A helical minibinder for the replication protein RepA

An arginine closes a run of basic residues near the amino terminus of RepA, a replication protein from a Thermococci archaeon. Its long side chain ends in a flat, positively charged group, so it can both pair with an acid and lie against a nonpolar neighbor.

Target sequence, possibly a single domain of the protein: MKRRRAAPREIGEIKANDVRVRLIGVVISRTGDGDLIIDDGTGQARIVGDEIPEVPLKAVVKVIGRVVQEDPPEIYAEIVKDISNINREYYKKLVKLRREVGV

Starting binder sequence: NKKSLNEILFDKTLRQLVILEIMLIEAIKRYEEKPTKEAEKEIEILEIQTEILEEILEEMIINN

Backbone model:
Amino acid sequence: MKRRRAAPREIGEIKANDVRVRLIGVVISRTGDGDLIIDDGTGQARIVGDEIPEVPLKAVVKVIGRVVQEDPPEIYAEIVKDISNINREYYKKLVKLRREVGV
Amino acid sequence: NKKSLNEILFDKTLRQLVILEIMLIEAIKRYEEKPTKEAEKEIEILEIQTEILEEILEEMIINN
Repeated sequence: MKRRRAAPREIGEIKANDVRVRLIGVVISRTGDGDLIIDDGTGQARIVGDEIPEVPLKAVVKVIGRVVQEDPPEIYAEIVKDISNINREYYKKLVKLRREVGV
Repeated sequence: NKKSLNEILFDKTLRQLVILEIMLIEAIKRYEEKPTKEAEKEIEILEIQTEILEEILEEMIINN
């Protein structure tokens, strides 16, 4: 296996030894260079990359990428996906159970 | 009040993912205590299984 699993993280949880992470957050701004700023309620992260899709402000996005720096958090995106229309009840169950079990 | 087939399948798949995630954490601890090729392979297998279930759950979240 040539790549490591992207660790699911809240932005405030990004650790010094994280290599790849999976984040979910709301797009709160777009920089002049086309980068996204996302917020998940625990922090804000800058999303950089070559092919960031055009997503509207306030869209909910899933980001998978490499941690460029921890503080302030900056992620080089491998995938950015607009997930604003997901089944929110299923998503809430996922987050709740993982949190209760510690994963 | 009645669970649909989709809800039952989602709940079962989610529970399986969590079980695999716990097993992965424990496999990593065993590798850190004693780094053998068998322990490394166990981690690799669990990572693959976890990734597959995560993809299935994400598809259910997106499509239902």

The binder had 64 residues and two helices, and at first it could not be placed on the target with confidence. All structures and changes in binding described here were computed, and none was measured. Each design was made by editing the best binder so far, called the working design, and was compared with it.

K34F, in the loop between the binder's helices, was predicted to be neutral. With either lysine or phenylalanine there, the binding position remained uncertain, so there were no contacts to interpret. The starting sequence stayed the working design.

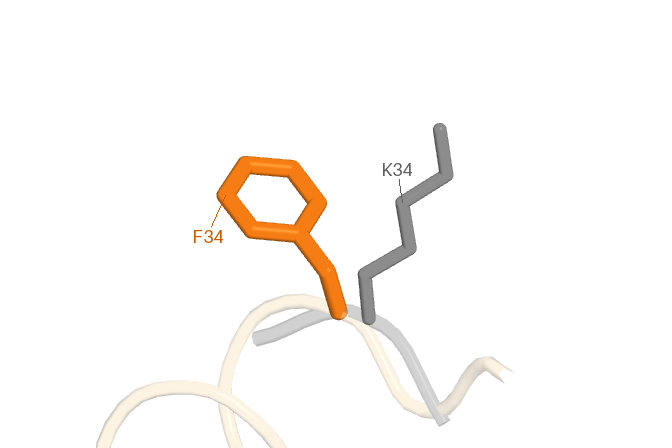
The K34F edit, with the old side chain in gray and the new one in orange; target residues, blue in the close-ups, are too distant to appear here. Throughout, dashed lines are the polar contacts of just the one model drawn; a bond that most other predictions lack is treated as absent in the text.

I25K in the first helix and I61M in the second were together predicted to strengthen binding greatly. The binder now took up a defined position. Its Lys25 formed a hydrogen bond to the backbone of target Gly102, while its Met61 lay against target Ile86, Tyr90 and Tyr91 and made a backbone-to-backbone hydrogen bond with Asn87. Methionine is flexible and unbranched, which may have helped it fit among these bulky groups. Neither edit could be credited alone, and both entered the working design.

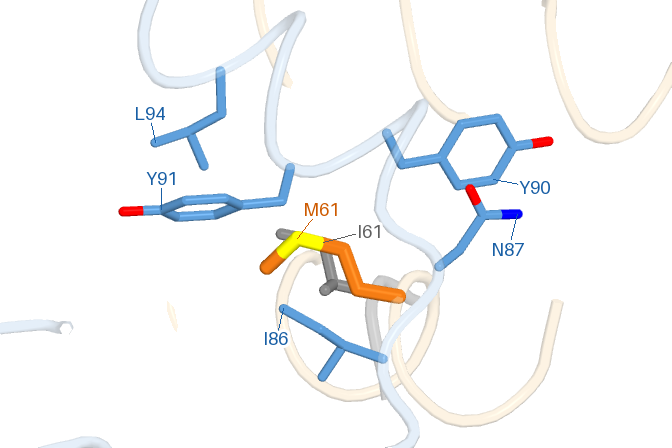
The I61M edit with target Ile86, Asn87, Tyr90, Tyr91 and Leu94.

With E54D, in the second helix, the modelled interface was essentially unchanged. Binder Glu54 had formed salt bridges with target Arg5, Arg22 and Arg98, and aspartate kept them all. The shorter side chain stopped packing against Arg22, while binder Met61 gained contact with target Leu94. Preserving the charge apparently sufficed here, but glutamate was retained.

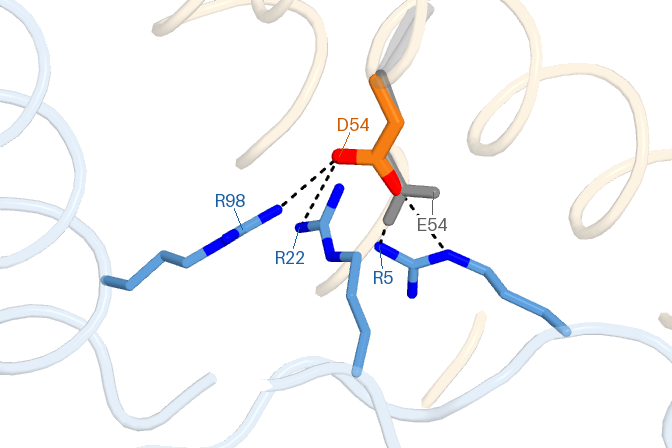
The E54D edit with target Arg5, Arg22 and Arg98.

E54Y, at the same position, was expected to hurt. Tyrosine rested against target Pro8 and Arg22 but could form no salt bridges, and binder Glu21 also lost its pairing with target Arg98. New hydrogen bonds to the target backbone elsewhere did not make up the difference. This cluster of arginines seemed to favor an acid over an aromatic ring, and the edit was dropped.

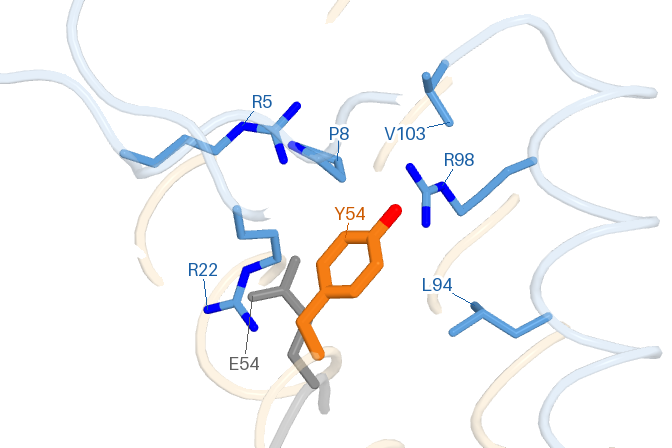
The E54Y edit with target Arg5, Pro8, Arg22, Leu94, Arg98 and Val103.

A design combining V18I in the first helix with I62L near the end of the second outperformed the working design in silico. Binder Val18 had touched target Leu97 and Val101, and the larger isoleucine reached Arg98 and Val103 as well. Binder Ile62 had only grazed target Lys81, Asn85 and Ile86, whereas leucine settled against Ile83 and Ile86. Fuller nonpolar packing at either position could explain the gain, and both edits were carried forward.

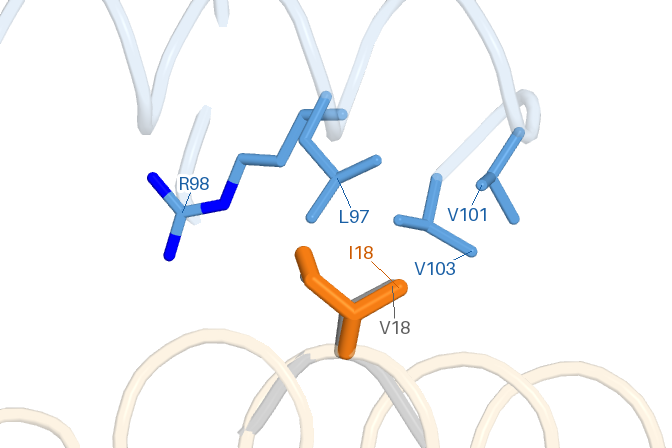
The V18I edit with target Leu97, Arg98, Val101 and Val103.

When F10A and K25E were made together in the first helix, the modelled interface deteriorated sharply. Binder Phe10 had covered target Tyr90 and Lys93, but alanine reached only Tyr90. Glutamate at binder position 25 lost the hydrogen bond to the backbone of target Gly102, as expected of a side chain that cannot donate one when charged. Binder Glu7 also lost its salt bridge with target Lys93. The design could not show how the damage was shared, and both edits were discarded.

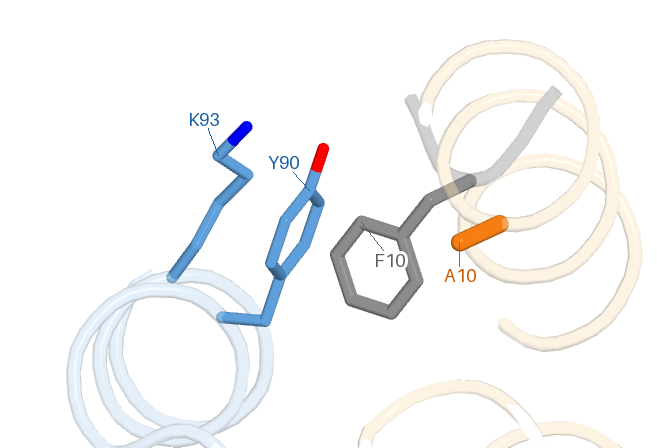
The F10A edit with target Tyr90 and Lys93.

E47D, in the second helix, was predicted to be beneficial. Binder Glu47 had packed against target Arg5 without forming a salt bridge. Aspartate kept that contact and both packed and paired with target Arg3, which also came against binder Ile43. The shorter side chain probably held its charge in a better place for the basic tail, outweighing a lost hydrogen bond between binder Thr50 and target Arg5. Asp47 joined the working design.

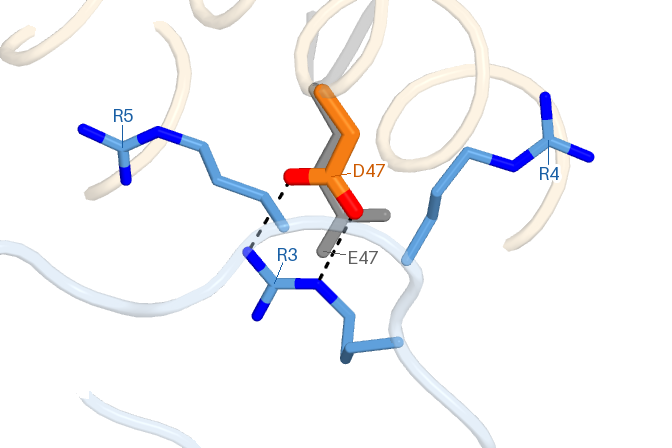
The E47D edit with target Arg3, Arg4 and Arg5.

E40I and L62Y, at opposite ends of the second helix, were predicted to weaken binding severely. The edited residues kept their partners, with binder position 40 still on target Met1 and position 62 still on target Ile83 and Ile86. Binder Glu58 lost a salt bridge with target Lys81, but the contacts did not explain so large a decline. Neither edit was kept.

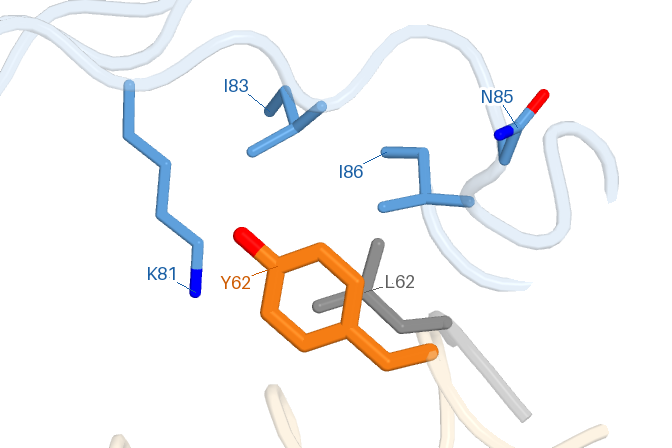
The L62Y edit with target Lys81, Ile83, Asn85 and Ile86.

D47N, in the second helix, was expected to hurt a great deal. Asparagine still touched target Arg5 but lost both the packing and the salt bridge with Arg3. Nearby, binder Glu40, Ile43 and Thr50 lost contacts with the same tail of the target. Because asparagine is almost the same size as aspartate, the result pointed to the negative charge as what held this segment in place. Aspartate stayed.

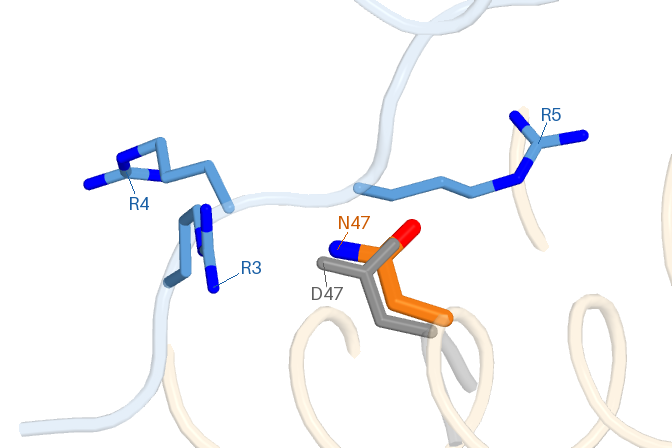
The D47N edit with target Arg3, Arg4 and Arg5.

The pair L17P, in the first helix, and E44Q, in the second, underperformed by a wide margin in silico. Binder Leu17 had only brushed target Leu94 and Arg98, and proline made no lasting contact. At binder position 44, a faint contact with target Met1 gave way to an equally faint one with Lys2. Proline lacks the backbone amide hydrogen that a helix needs, so distortion was a plausible cause, although the loss of an acid near the basic tail may also have mattered. Both edits were set aside.

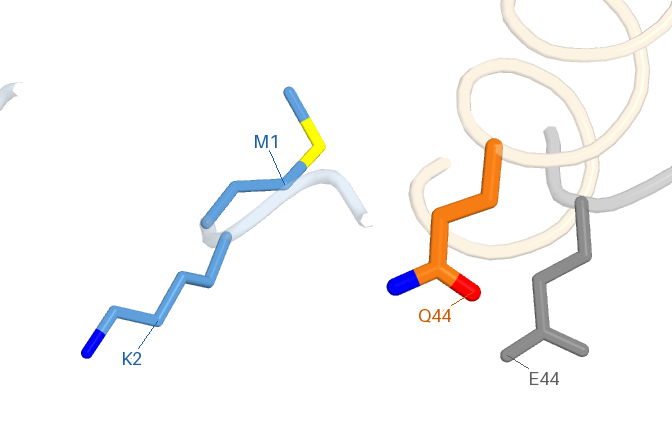
The E44Q edit with target Met1 and Lys2.

L17V, on its own in the first helix, was predicted to strengthen binding. Like proline, valine made no persistent contact with the target, but it preserved the backbone amide hydrogen. Binder Leu57 and Met61 now packed against target Leu94, while binder Glu58 lost its salt bridge with target Lys81. The benefit seemed indirect, with the smaller side chain perhaps letting the second helix settle onto Leu94. Val17 was adopted into the working design.

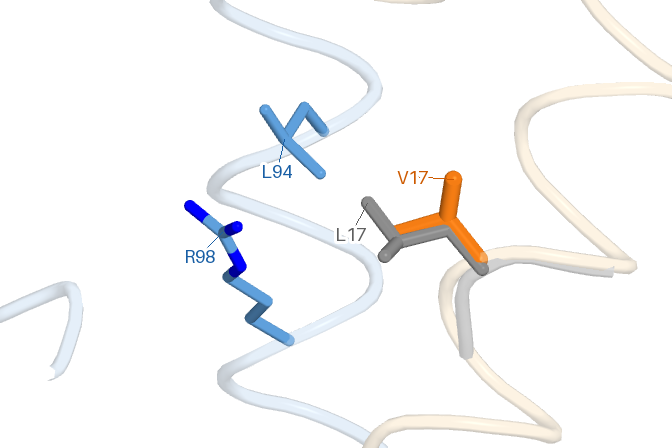
The L17V edit with target Leu94 and Arg98.

E54D was then combined with N64T, at the binder's carboxyl terminus, and the modelled interface deteriorated. In this working design binder Glu54 paired with target Arg5 and Arg98, whereas aspartate paired with Arg5 and Arg22. Binder Asn64 had made a backbone hydrogen bond to target Asn87, and threonine also bonded to Asn87 while adding contact with Tyr90. Losing Arg98 may have been costly, but E54D had been neutral in an earlier background, so the cause remained uncertain. Neither edit was carried forward.

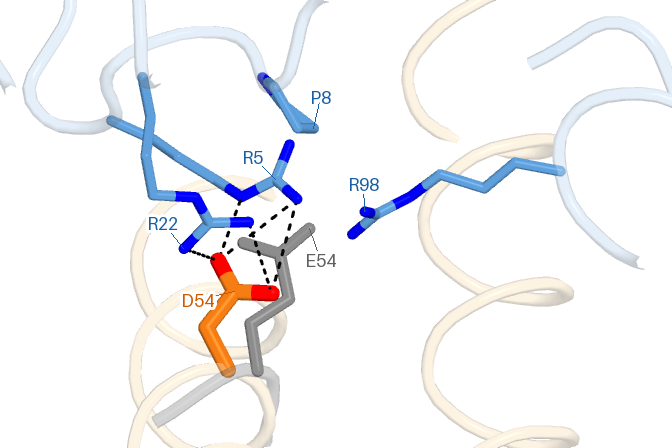
The E54D edit with target Arg5, Pro8, Arg22 and Arg98.

E7V in the first helix and E51R in the second were jointly predicted to be deleterious. Valine gave up the salt bridge between binder Glu7 and target Lys93. Arginine at binder position 51 still lay against target Arg5, but it lost the salt bridge with Arg4 and brought positive charge to an already basic segment. Other packing on target Met1 and Arg3 fell away too. Either lost ion pair could have contributed, and both glutamates were retained.

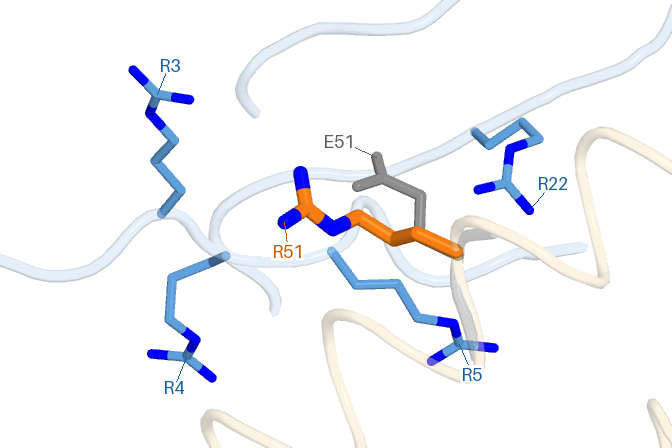
The E51R edit with target Arg3, Arg4, Arg5 and Arg22.

I18H, in the first helix, was predicted to weaken binding greatly. Histidine still touched target Leu97 and Val101 but no longer Arg98. Farther along, binder Lys25 lost its hydrogen bond to target Gly102, and binder Ile28 and Asp47 stopped packing on target Arg3. A flat, polar ring probably fitted poorly where valine and isoleucine had both sat, disturbing the neighboring contacts. Isoleucine remained.

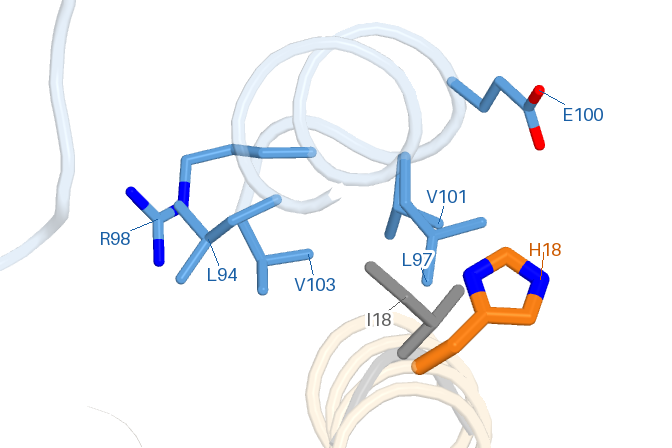
The I18H edit with target Leu94, Leu97, Arg98, Glu100, Val101 and Val103.

F10G, also in the first helix, was expected to hurt. Without the ring that had covered target Tyr90 and Lys93, the position kept only a glancing contact with Tyr90. As in the design containing F10A, binder Asp11 gained a hydrogen bond to Tyr90 and binder Glu7 lost its salt bridge with Lys93. This recurrence suggested that phenylalanine helped organize the patch, though glycine may also have loosened the helix. The edit was not kept.

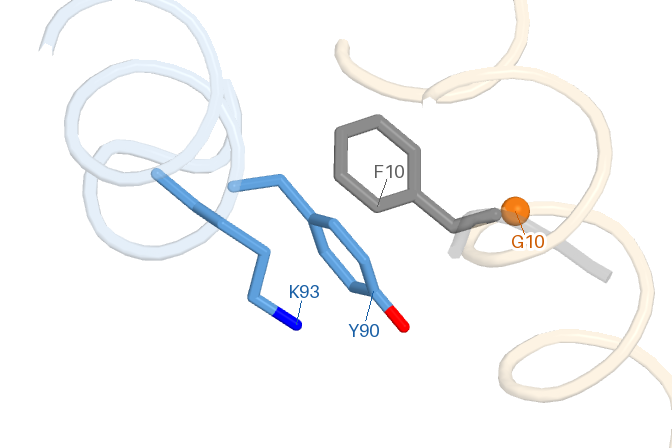
The F10G edit with target Tyr90 and Lys93.

With D47F, in the second helix, the modelled interface deteriorated markedly. Phenylalanine packed on target Arg5 but lost Arg3, as asparagine had, and binder Glu21 lost its salt bridge with Arg5. An aromatic ring can stack on arginine, yet here it appeared to be no substitute for a short acid. The working design was left as it stood.

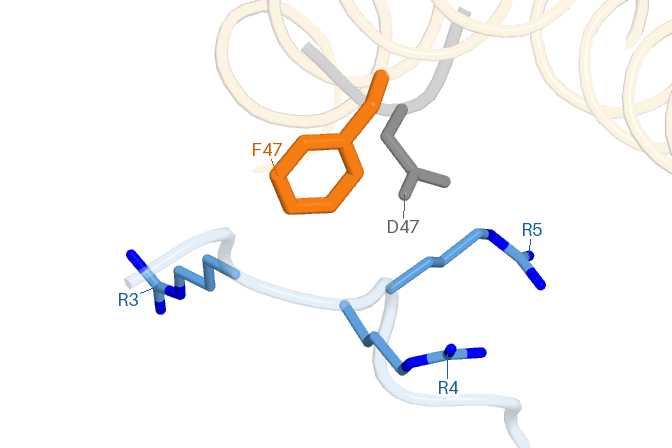
The D47F edit with target Arg3, Arg4 and Arg5.

The best design overall was the one that had introduced L17V, and it also carried V18I, I25K, E47D, I61M and I62L. It was predicted to bind far more strongly than the starting sequence, with a confidently modelled interface.

Final binder sequence: NKKSLNEILFDKTLRQVIILEIMLKEAIKRYEEKPTKEAEKEIEILDIQTEILEEILEEMMLNN

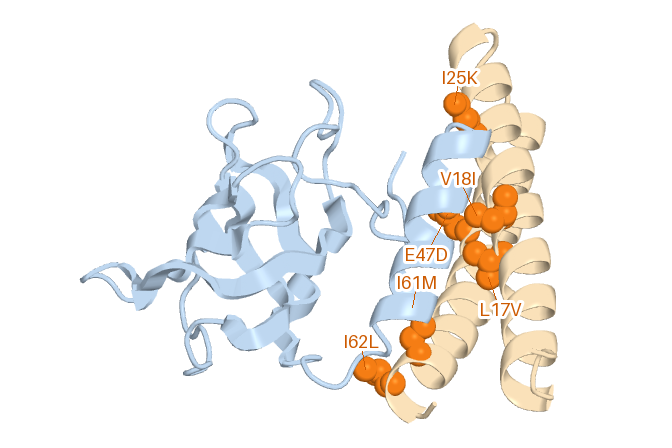
The final complex, with the target in pale blue, the binder in pale orange and the side chains that differ from the start as orange spheres.

Taken together, the predictions favored acids facing the target's basic residues. The clearest case was aspartate at binder position 47, paired with target Arg3. Binder Glu21 and Glu54 engaged target Arg5 and Arg98, binder Glu51 met target Arg4, and binder Glu7 and Asp11 met target Lys93. Binder Lys25, reaching the backbone of target Gly102, was also part of the favored interface, though it was never tested alone.

The rest of the interface called for well-fitted nonpolar side chains. The predictions favored binder Phe10 over target Tyr90 and Lys93, and binder Ile18 against target Leu97 and Val101. Binder Met61 and Leu62, each introduced with another edit, covered the patch around target Ile86, and valine was preferred to leucine at binder position 17, on the margin. The predictions argued against uncharged residues at binder positions 47 and 54, a polar ring at 18 and removal of the ring at 10. Less certainly, because they came in paired edits, they also disfavored valine at 7, proline at 17, tyrosine at 62 and charge reversal at 25 or 51.